The target is a DUF995 domain-containing protein from unclassified Hydrogenophilales, possibly a single domain of it: MKRLIMFCLLAISGSAWAASPLTTDQVKALIAGNSAAGFADALGKNYTAYYSPDGRLIQLLEGKPRRVGTWKITEDAQFCTKFPSESERCTKVVPAENGEYQRVKDDGMVTNTWKKFTKGNAYKY

The starting binder is a nanobody (VHH): QVQLVESGGGLVQAGGSLRLSCVVSGSVSGIYQMGWYRQAPGKQRELVAAITNKGSTYYVDSVKGRFTISKDNAKKTVYLQMNSLKPEDTADYFCNLKYLLGRIRSVWGQGTQVTVSS

In silico complex, binder last:
């Protein structure tokens, strides 16, 4: 009898192990009007970015000139970025250790890690 | 605790080949992504190759066509086959594992040195 109860409790815990992507509102709360320090996992390079509330994105990737693009969050909580001459790129945002967040494509590739957020436009002070 | 053990580094002449291995030890569920990064003296760490739990692979442009990442799930091992090695490939090579335990967690190996002589 005690074994059956323990087995049922173990079966119930399965869904608690999955990392949940952030909702649209949660992603917006993190980034809209804020600057981020991050790591472009696909490139192996550090960057900083500002995500203006009107959907503009300013990014300074290590070793590159700053560039301006756009960002949006879809109804299904995809965080999308678009830079001139590049395809739009969309990811889910997943919590990581140490208060960080990872941006993950549908195929499981981690493309970016948001490491730290600063209120406001840190680049335009 | 999850640990990564790299092996297969060494000294090789330009044009040669090496195969790096990374063995995952310890109890882990929900392996998400494995990859190889490298760091040359005075440079920042860069991604070399990654393989996802869904089998997708990614490479930095400078190694495409020369390096191949693969995994053996039964041995809990990821490999980096490095062919046509160049002096520019000289670096410490680090295995990275990302896995799920409530949150995405990241583990690094100690590194294995690759030196390519001209």
């Amino acid at each position: 009898m005690k074994r059956l109860i323990m087995f049922c409790l173990l079966a119930i815990s399965g869904s608690a192990w999955a990392a949940s992507p952030l909702t649209t509102d949660q992603v917006k709360a993190l980034i809209a009007g804020n600057s981020a320090a991050g790591f472009a996992d696909a490139l192996g390079k550090n960057y900083t970015a500002y995500y203006s509330p009107d959907g503009r994105l300013i990014q300074l990737l290590e070793g590159k000139p700053r560039r301006v693009g756009t960002w949006k969050i879809t109804e299904d909580a995809q965080f999308c970025t678009k830079f001139p001459s590049e395809s739009e790129r969309c990811t889910k945002v997943v919590p990581a250790e140490n208060g960080e967040y990872q941006r993950v494509k549908d195929d499981g590739m981690v493309t970016n890690t948001w490491k730290k957020f600063t209120k406001g436009n840190a680049y335009k002070y | 605790q999850v640990q990564l053990v790299e092996s297969g580094g060494g000294l090789v002449q330009a044009g040669g080949s090496l195969r790096l291995s990374c063995v995952v030890s310890g109890s882990v569920s929900g392996i998400y992504q494995m990859g190889w990064y490298r760091q040359a003296p005075g440079k920042q760490r860069e991604l070399v190759a990654a393989i996802t739990n869904k089998g997708s692979t990614y490479y930095v442009d400078s190694v495409k066509g020369r390096f191949t990442i693969s995994k053996d799930n039964a041995k809990k091992t990821v490999y980096l086959q490095m062919n046509s090695l160049k002096p520019e490939d000289t670096a410490d090579y680090f295995c990275n594992l990302k896995y799920l335990l409530g949150r995405i967690r990241s583990v690094w190996g100690q590194g294995t040195q690759v030196t390519v002589s001209s």

The site combines target strands, including Val94 to Glu97, Gln102 and Val104, with loops, including Lys105 to Val110. The binder's CDR1 and CDR2 meet the latter stretch, while CDR3 runs beside Val94 to Glu97. Numbering is sequential along each chain. All structures and outcomes here are computed, and none is measured in a laboratory. Each round tests one binder substitution against the best design so far.

## Round 1: p.Gln33Arg

Gln33, in CDR1, hydrogen-bonds to the backbone of target Val110. With arginine here, predicted affinity falls, and the substitution is dropped. No reliable pose emerges, so a long, charged side chain may be hard to accommodate against this loop.

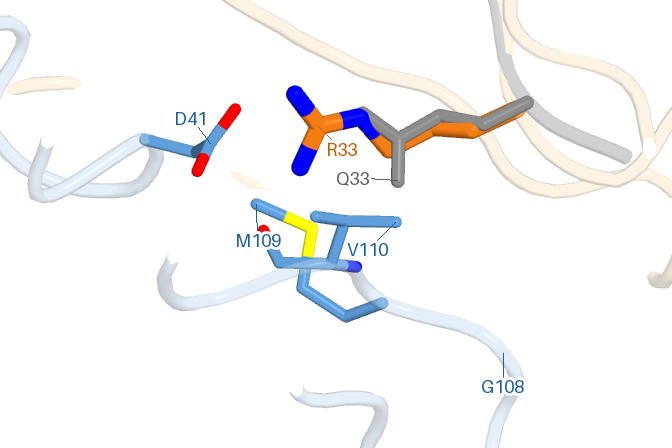
Substitution p.Gln33Arg, overlaid on the earlier pose near target Gly108 to Val110, with the old side chain gray, the new one orange and target residues blue. In every panel, a dashed line is a polar contact in that particular model; a bond that most other predictions lack is treated as absent in the text.

## Round 2: p.Ile104Glu

Ile104, in CDR3, rests against target Val94, Ala96 and Gln102 and shares a backbone hydrogen bond with Pro95. The glutamate variant underperforms in silico and is set aside. It cannot be placed confidently, perhaps because a carboxylate is costly to bury on a largely nonpolar patch.

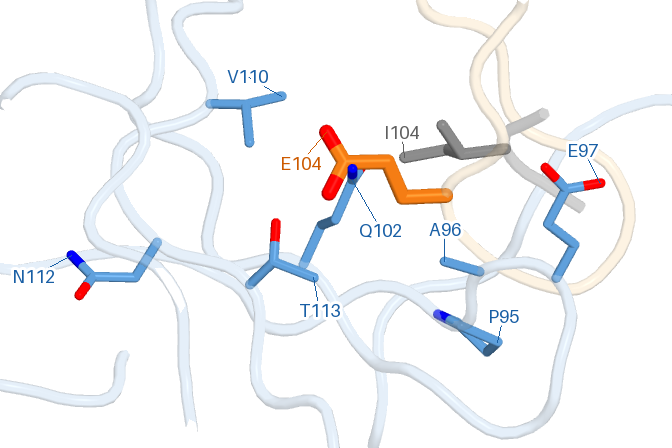
Substitution p.Ile104Glu, overlaid on the earlier pose near target Pro95, Ala96, Glu97 and Gln102.

## Round 3: p.Arg103Ile

Arg103, in CDR3, lies against target Ala96. Isoleucine is predicted to be advantageous and is carried forward. It covers target Pro95, Ala96 and Glu97, and this broader packing plausibly outweighs the loss of binder Tyr58's hydrogen bonds to target Lys105 and Asp107.

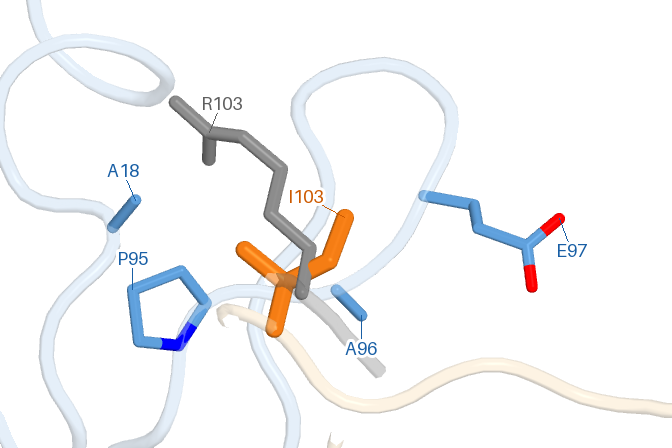
Substitution p.Arg103Ile beside target Pro95, Ala96 and Glu97.

## Round 4: p.Tyr58Phe

Tyr58, in CDR2, now touches target Ala42 and Met109. Phenylalanine is predicted to be tolerated, without gain, so tyrosine stays. Both contacts persist, and binder Leu100 picks up target Ala19. In this background, the ring appears to suffice without its hydroxyl.

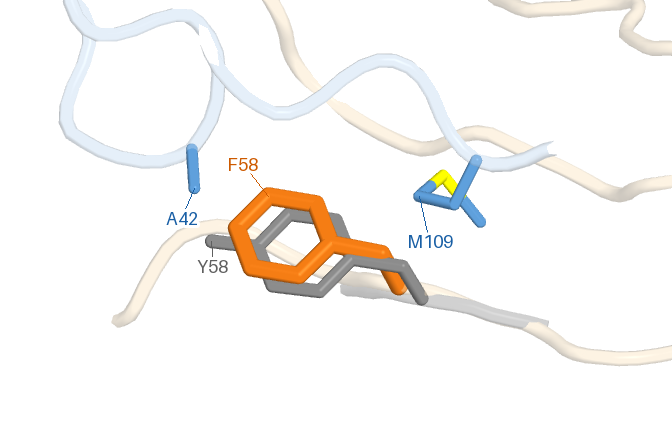
Substitution p.Tyr58Phe beside target Ala42 and Met109.

## Round 5: p.Gln33Asn

Gln33 still hydrogen-bonds to the backbone of target Val110. With asparagine, predicted affinity increases sharply, and the substitution is kept. The shorter amide bonds to the backbone of target Gly108 instead. Binder Tyr58 regains its bonds to target Lys105 and Asp107, although binder Arg105 leaves target Glu97. With its present neighbours, asparagine may let the target loop settle better against CDR2.

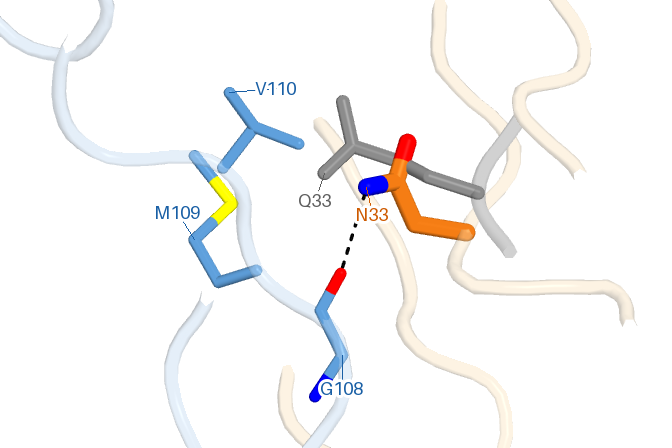
Substitution p.Gln33Asn beside target Gly108, Met109 and Val110.

## Round 6: p.Tyr32Leu

Tyr32, in CDR1, leans on target Val104 and Gly108. The leucine variant is a better predicted binder and becomes the best design so far. Leucine touches only Gly108, while binder Arg105 returns to target Glu97. A smaller hydrophobic group may fit more comfortably, though the contacts alone do not explain the gain.

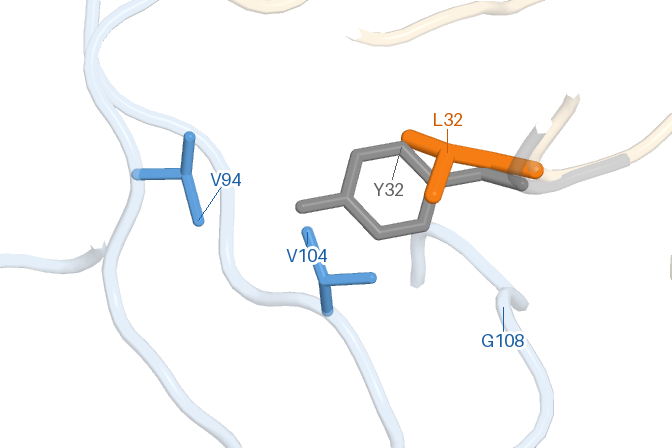
Substitution p.Tyr32Leu beside target Val94, Val104 and Gly108.

## Round 7: p.Ile104Thr

Ile104 still sits on target Val94, Ala96 and Gln102. Threonine is predicted to be damaging and is not adopted. It keeps the backbone bond and the Val94 contact and adds hydrogen bonds to target Pro95 and Gln102, while binder Leu32 reaches target Val104. Packing against Ala96 and Gln102 is lost, however, and the polar contacts apparently cannot replace it.

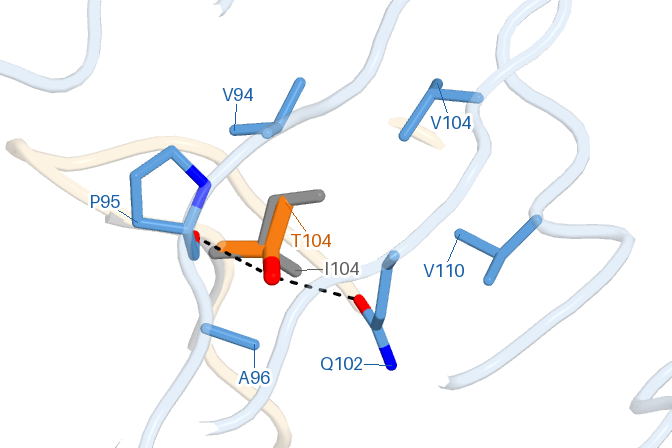
Substitution p.Ile104Thr beside target Val94, Pro95, Ala96 and Gln102.

## Round 8: p.Lys54Ser

Lys54, in CDR2, hydrogen-bonds to the backbone of target Asp106 and contacts Asp107. Predicted affinity is essentially unchanged with serine, and lysine remains. Serine only grazes Asp107, with which binder Thr52 loses its hydrogen bond and Ser56 its packing. These contacts seem individually dispensable, as does a positive charge here.

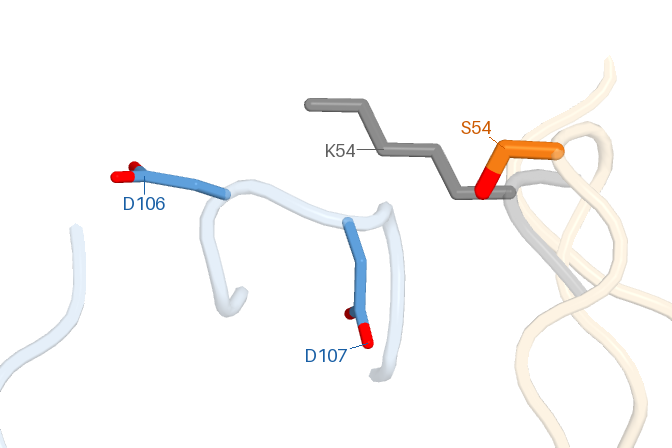
Substitution p.Lys54Ser beside target Asp106 and Asp107.

## Round 9: p.Leu32Gly

Leu32 rests on target Gly108. The glycine variant underperforms heavily in silico, so leucine is retained. The pose shifts, and position 32 makes no consistent contact with the target. Removing the side chain probably takes away a support, and glycine may also loosen CDR1.

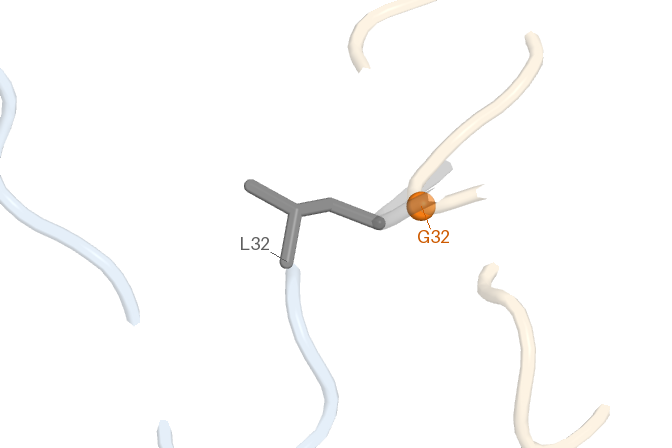
Substitution p.Leu32Gly, with the earlier binder overlaid on the new pose and no target residue close enough to draw.

## Round 10: p.Arg105Phe

Binder Arg105, in CDR3, lies along target Glu97. Phenylalanine is neutral in silico and is not taken up. Its ring packs against the same glutamate, suggesting that charge pairing contributes little here.

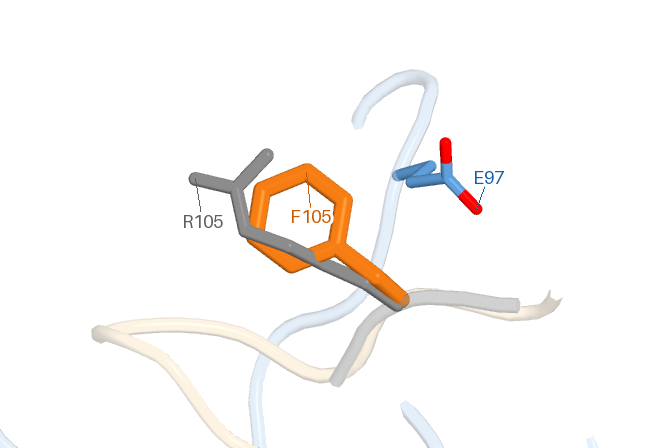
Substitution p.Arg105Phe beside target Glu97.

## Round 11: p.Asn33Gln

Asn33 hydrogen-bonds to the backbone of target Gly108. Restoring glutamine leaves predicted affinity about level, and asparagine stays. Glutamine bonds to the backbone of target Val110 again and packs against Met109 and Val110. The only change in background since round 5 is Leu32, so asparagine's large advantage may have depended on the bulkier tyrosine next door.

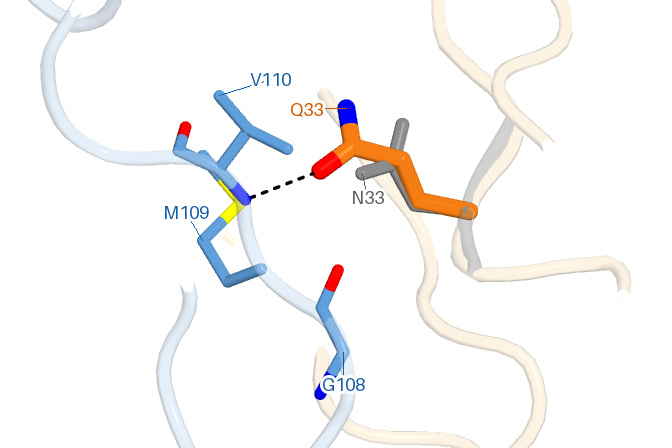
Substitution p.Asn33Gln beside target Gly108, Met109 and Val110.

## Round 12: p.Ser56His

Ser56, in CDR2, both touches and hydrogen-bonds to target Asp107. The histidine variant performs comparably in silico, leaving serine in place. Histidine makes the same interactions, so there seems to be room for a larger hydrogen-bond donor.

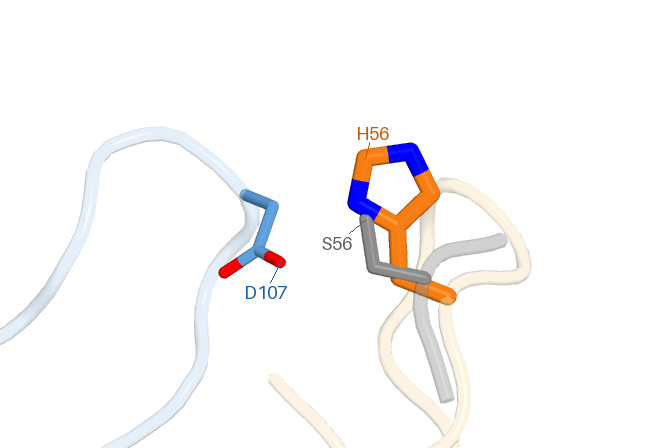
Substitution p.Ser56His beside target Asp107.

## Round 13: p.Gly102Ile

Binder Gly102, in CDR3, just brushes target Ala18 and Ala19. With isoleucine, predicted affinity neither rises nor falls appreciably, and glycine is retained. The new residue meets target Trp17, and its backbone bonds to Ser20. These peripheral contacts may be too loosely held to help.

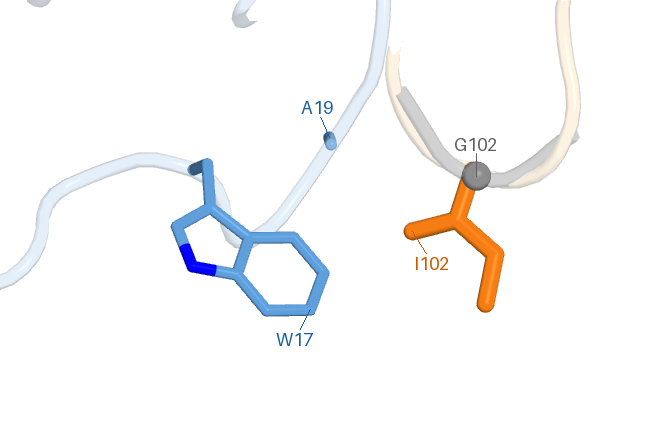
Substitution p.Gly102Ile beside target Trp17 and Ala19.

## Round 14: p.Ile103Ser

Ile103 spans target Pro95, Ala96 and Glu97. Serine yields a poorer predicted binder and is discarded. It reaches Pro95 and Ala96 but not Glu97, while binder Tyr58 gains packing against target Lys105. Together with round 3, this suggests that broad nonpolar coverage suits this strand.

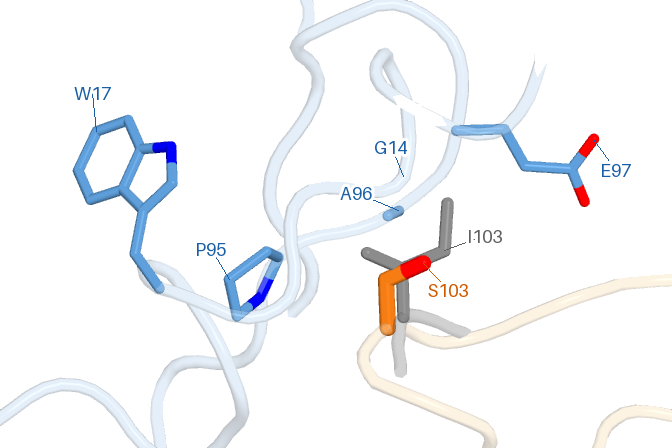
Substitution p.Ile103Ser beside target Pro95, Ala96 and Glu97.

## Round 15: p.Thr52His

Thr52, in CDR2, hydrogen-bonds to the backbone of target Asp107 and nestles against Asp107 and Met109. Predicted affinity decreases steeply with histidine, so threonine stays. No dependable pose is found. Since the hydrogen bond disappeared harmlessly in round 8, crowding by the ring is the likelier cause.

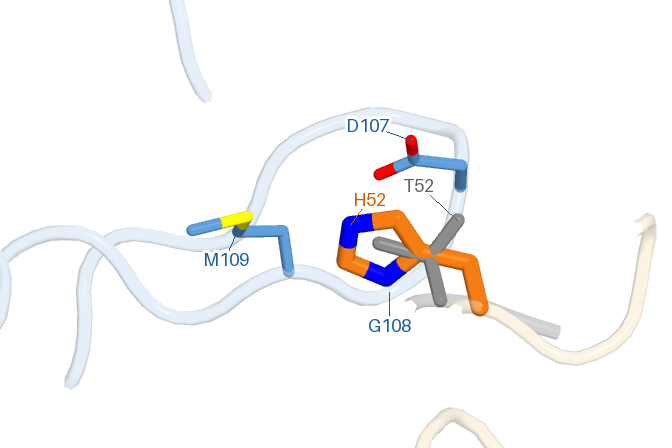
Substitution p.Thr52His, overlaid on the earlier pose near target Asp107, Gly108 and Met109.

## Round 16: p.Ile104Phe

Ile104 contacts target Val94, Ala96 and Gln102, with its backbone bonded to Pro95. The phenylalanine variant underperforms in silico and is not kept. It preserves that bond and the Ala96 and Gln102 contacts but exchanges Val94 for Val110. Binder Arg105 trades packing for a salt bridge with target Glu97, Ser106 loses its backbone bond to that residue, and framework Gln44 loses its bond to target Asn46. The ring may nudge CDR3 out of place, implying that shape matters alongside hydrophobicity.

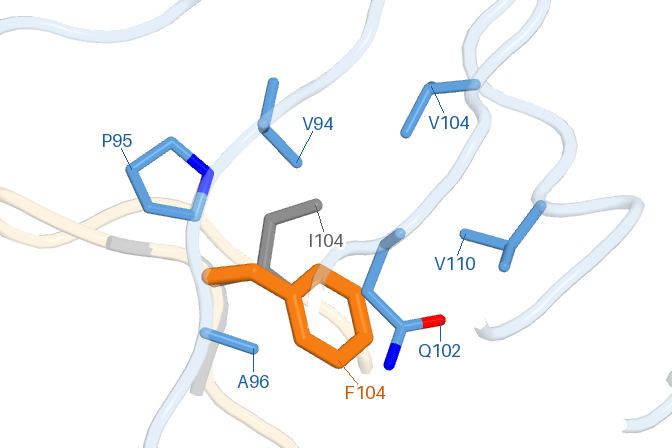
Substitution p.Ile104Phe beside target Val94, Ala96, Gln102 and Val110.

## The resulting design

The best design overall carries p.Tyr32Leu, p.Gln33Asn and p.Arg103Ile. It has a confidently modelled interface and far outperforms the starting nanobody in silico: QVQLVESGGGLVQAGGSLRLSCVVSGSVSGILNMGWYRQAPGKQRELVAAITNKGSTYYVDSVKGRFTISKDNAKKTVYLQMNSLKPEDTADYFCNLKYLLGIIRSVWGQGTQVTVSS

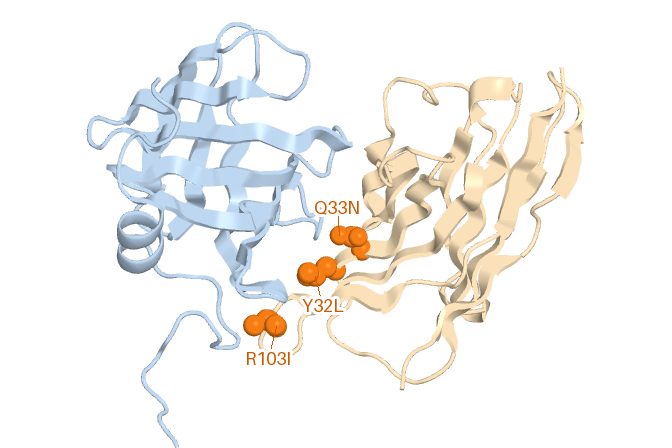
The final complex, with the target pale blue, the binder pale orange and side chains that differ from the start as orange spheres.

## What the target wants from a binder

Along the target strand from Val94 to Glu97, the predictions favor branched, nonpolar side chains at binder positions 103 and 104. Isoleucine is the best residue tried at both. Arginine and serine are best avoided at 103, as are glutamate, threonine and phenylalanine at 104.

At the target loop from Lys105 to Val110, they favor a medium hydrophobic residue such as leucine at binder position 32, a neutral amide that bonds to the backbone at 33, and a compact residue such as threonine at 52. Asparagine and glutamine serve similarly at 33 once Leu32 is present. Glycine at 32, arginine at 33 and histidine at 52 are predicted to be damaging.

Binder positions 54, 56, 58, 102 and 105 each tolerate the one alternative tried, without predicted gain. Overall, the predictions favor a close fit at the strand and loop over simply adding charge or hydrogen bonds.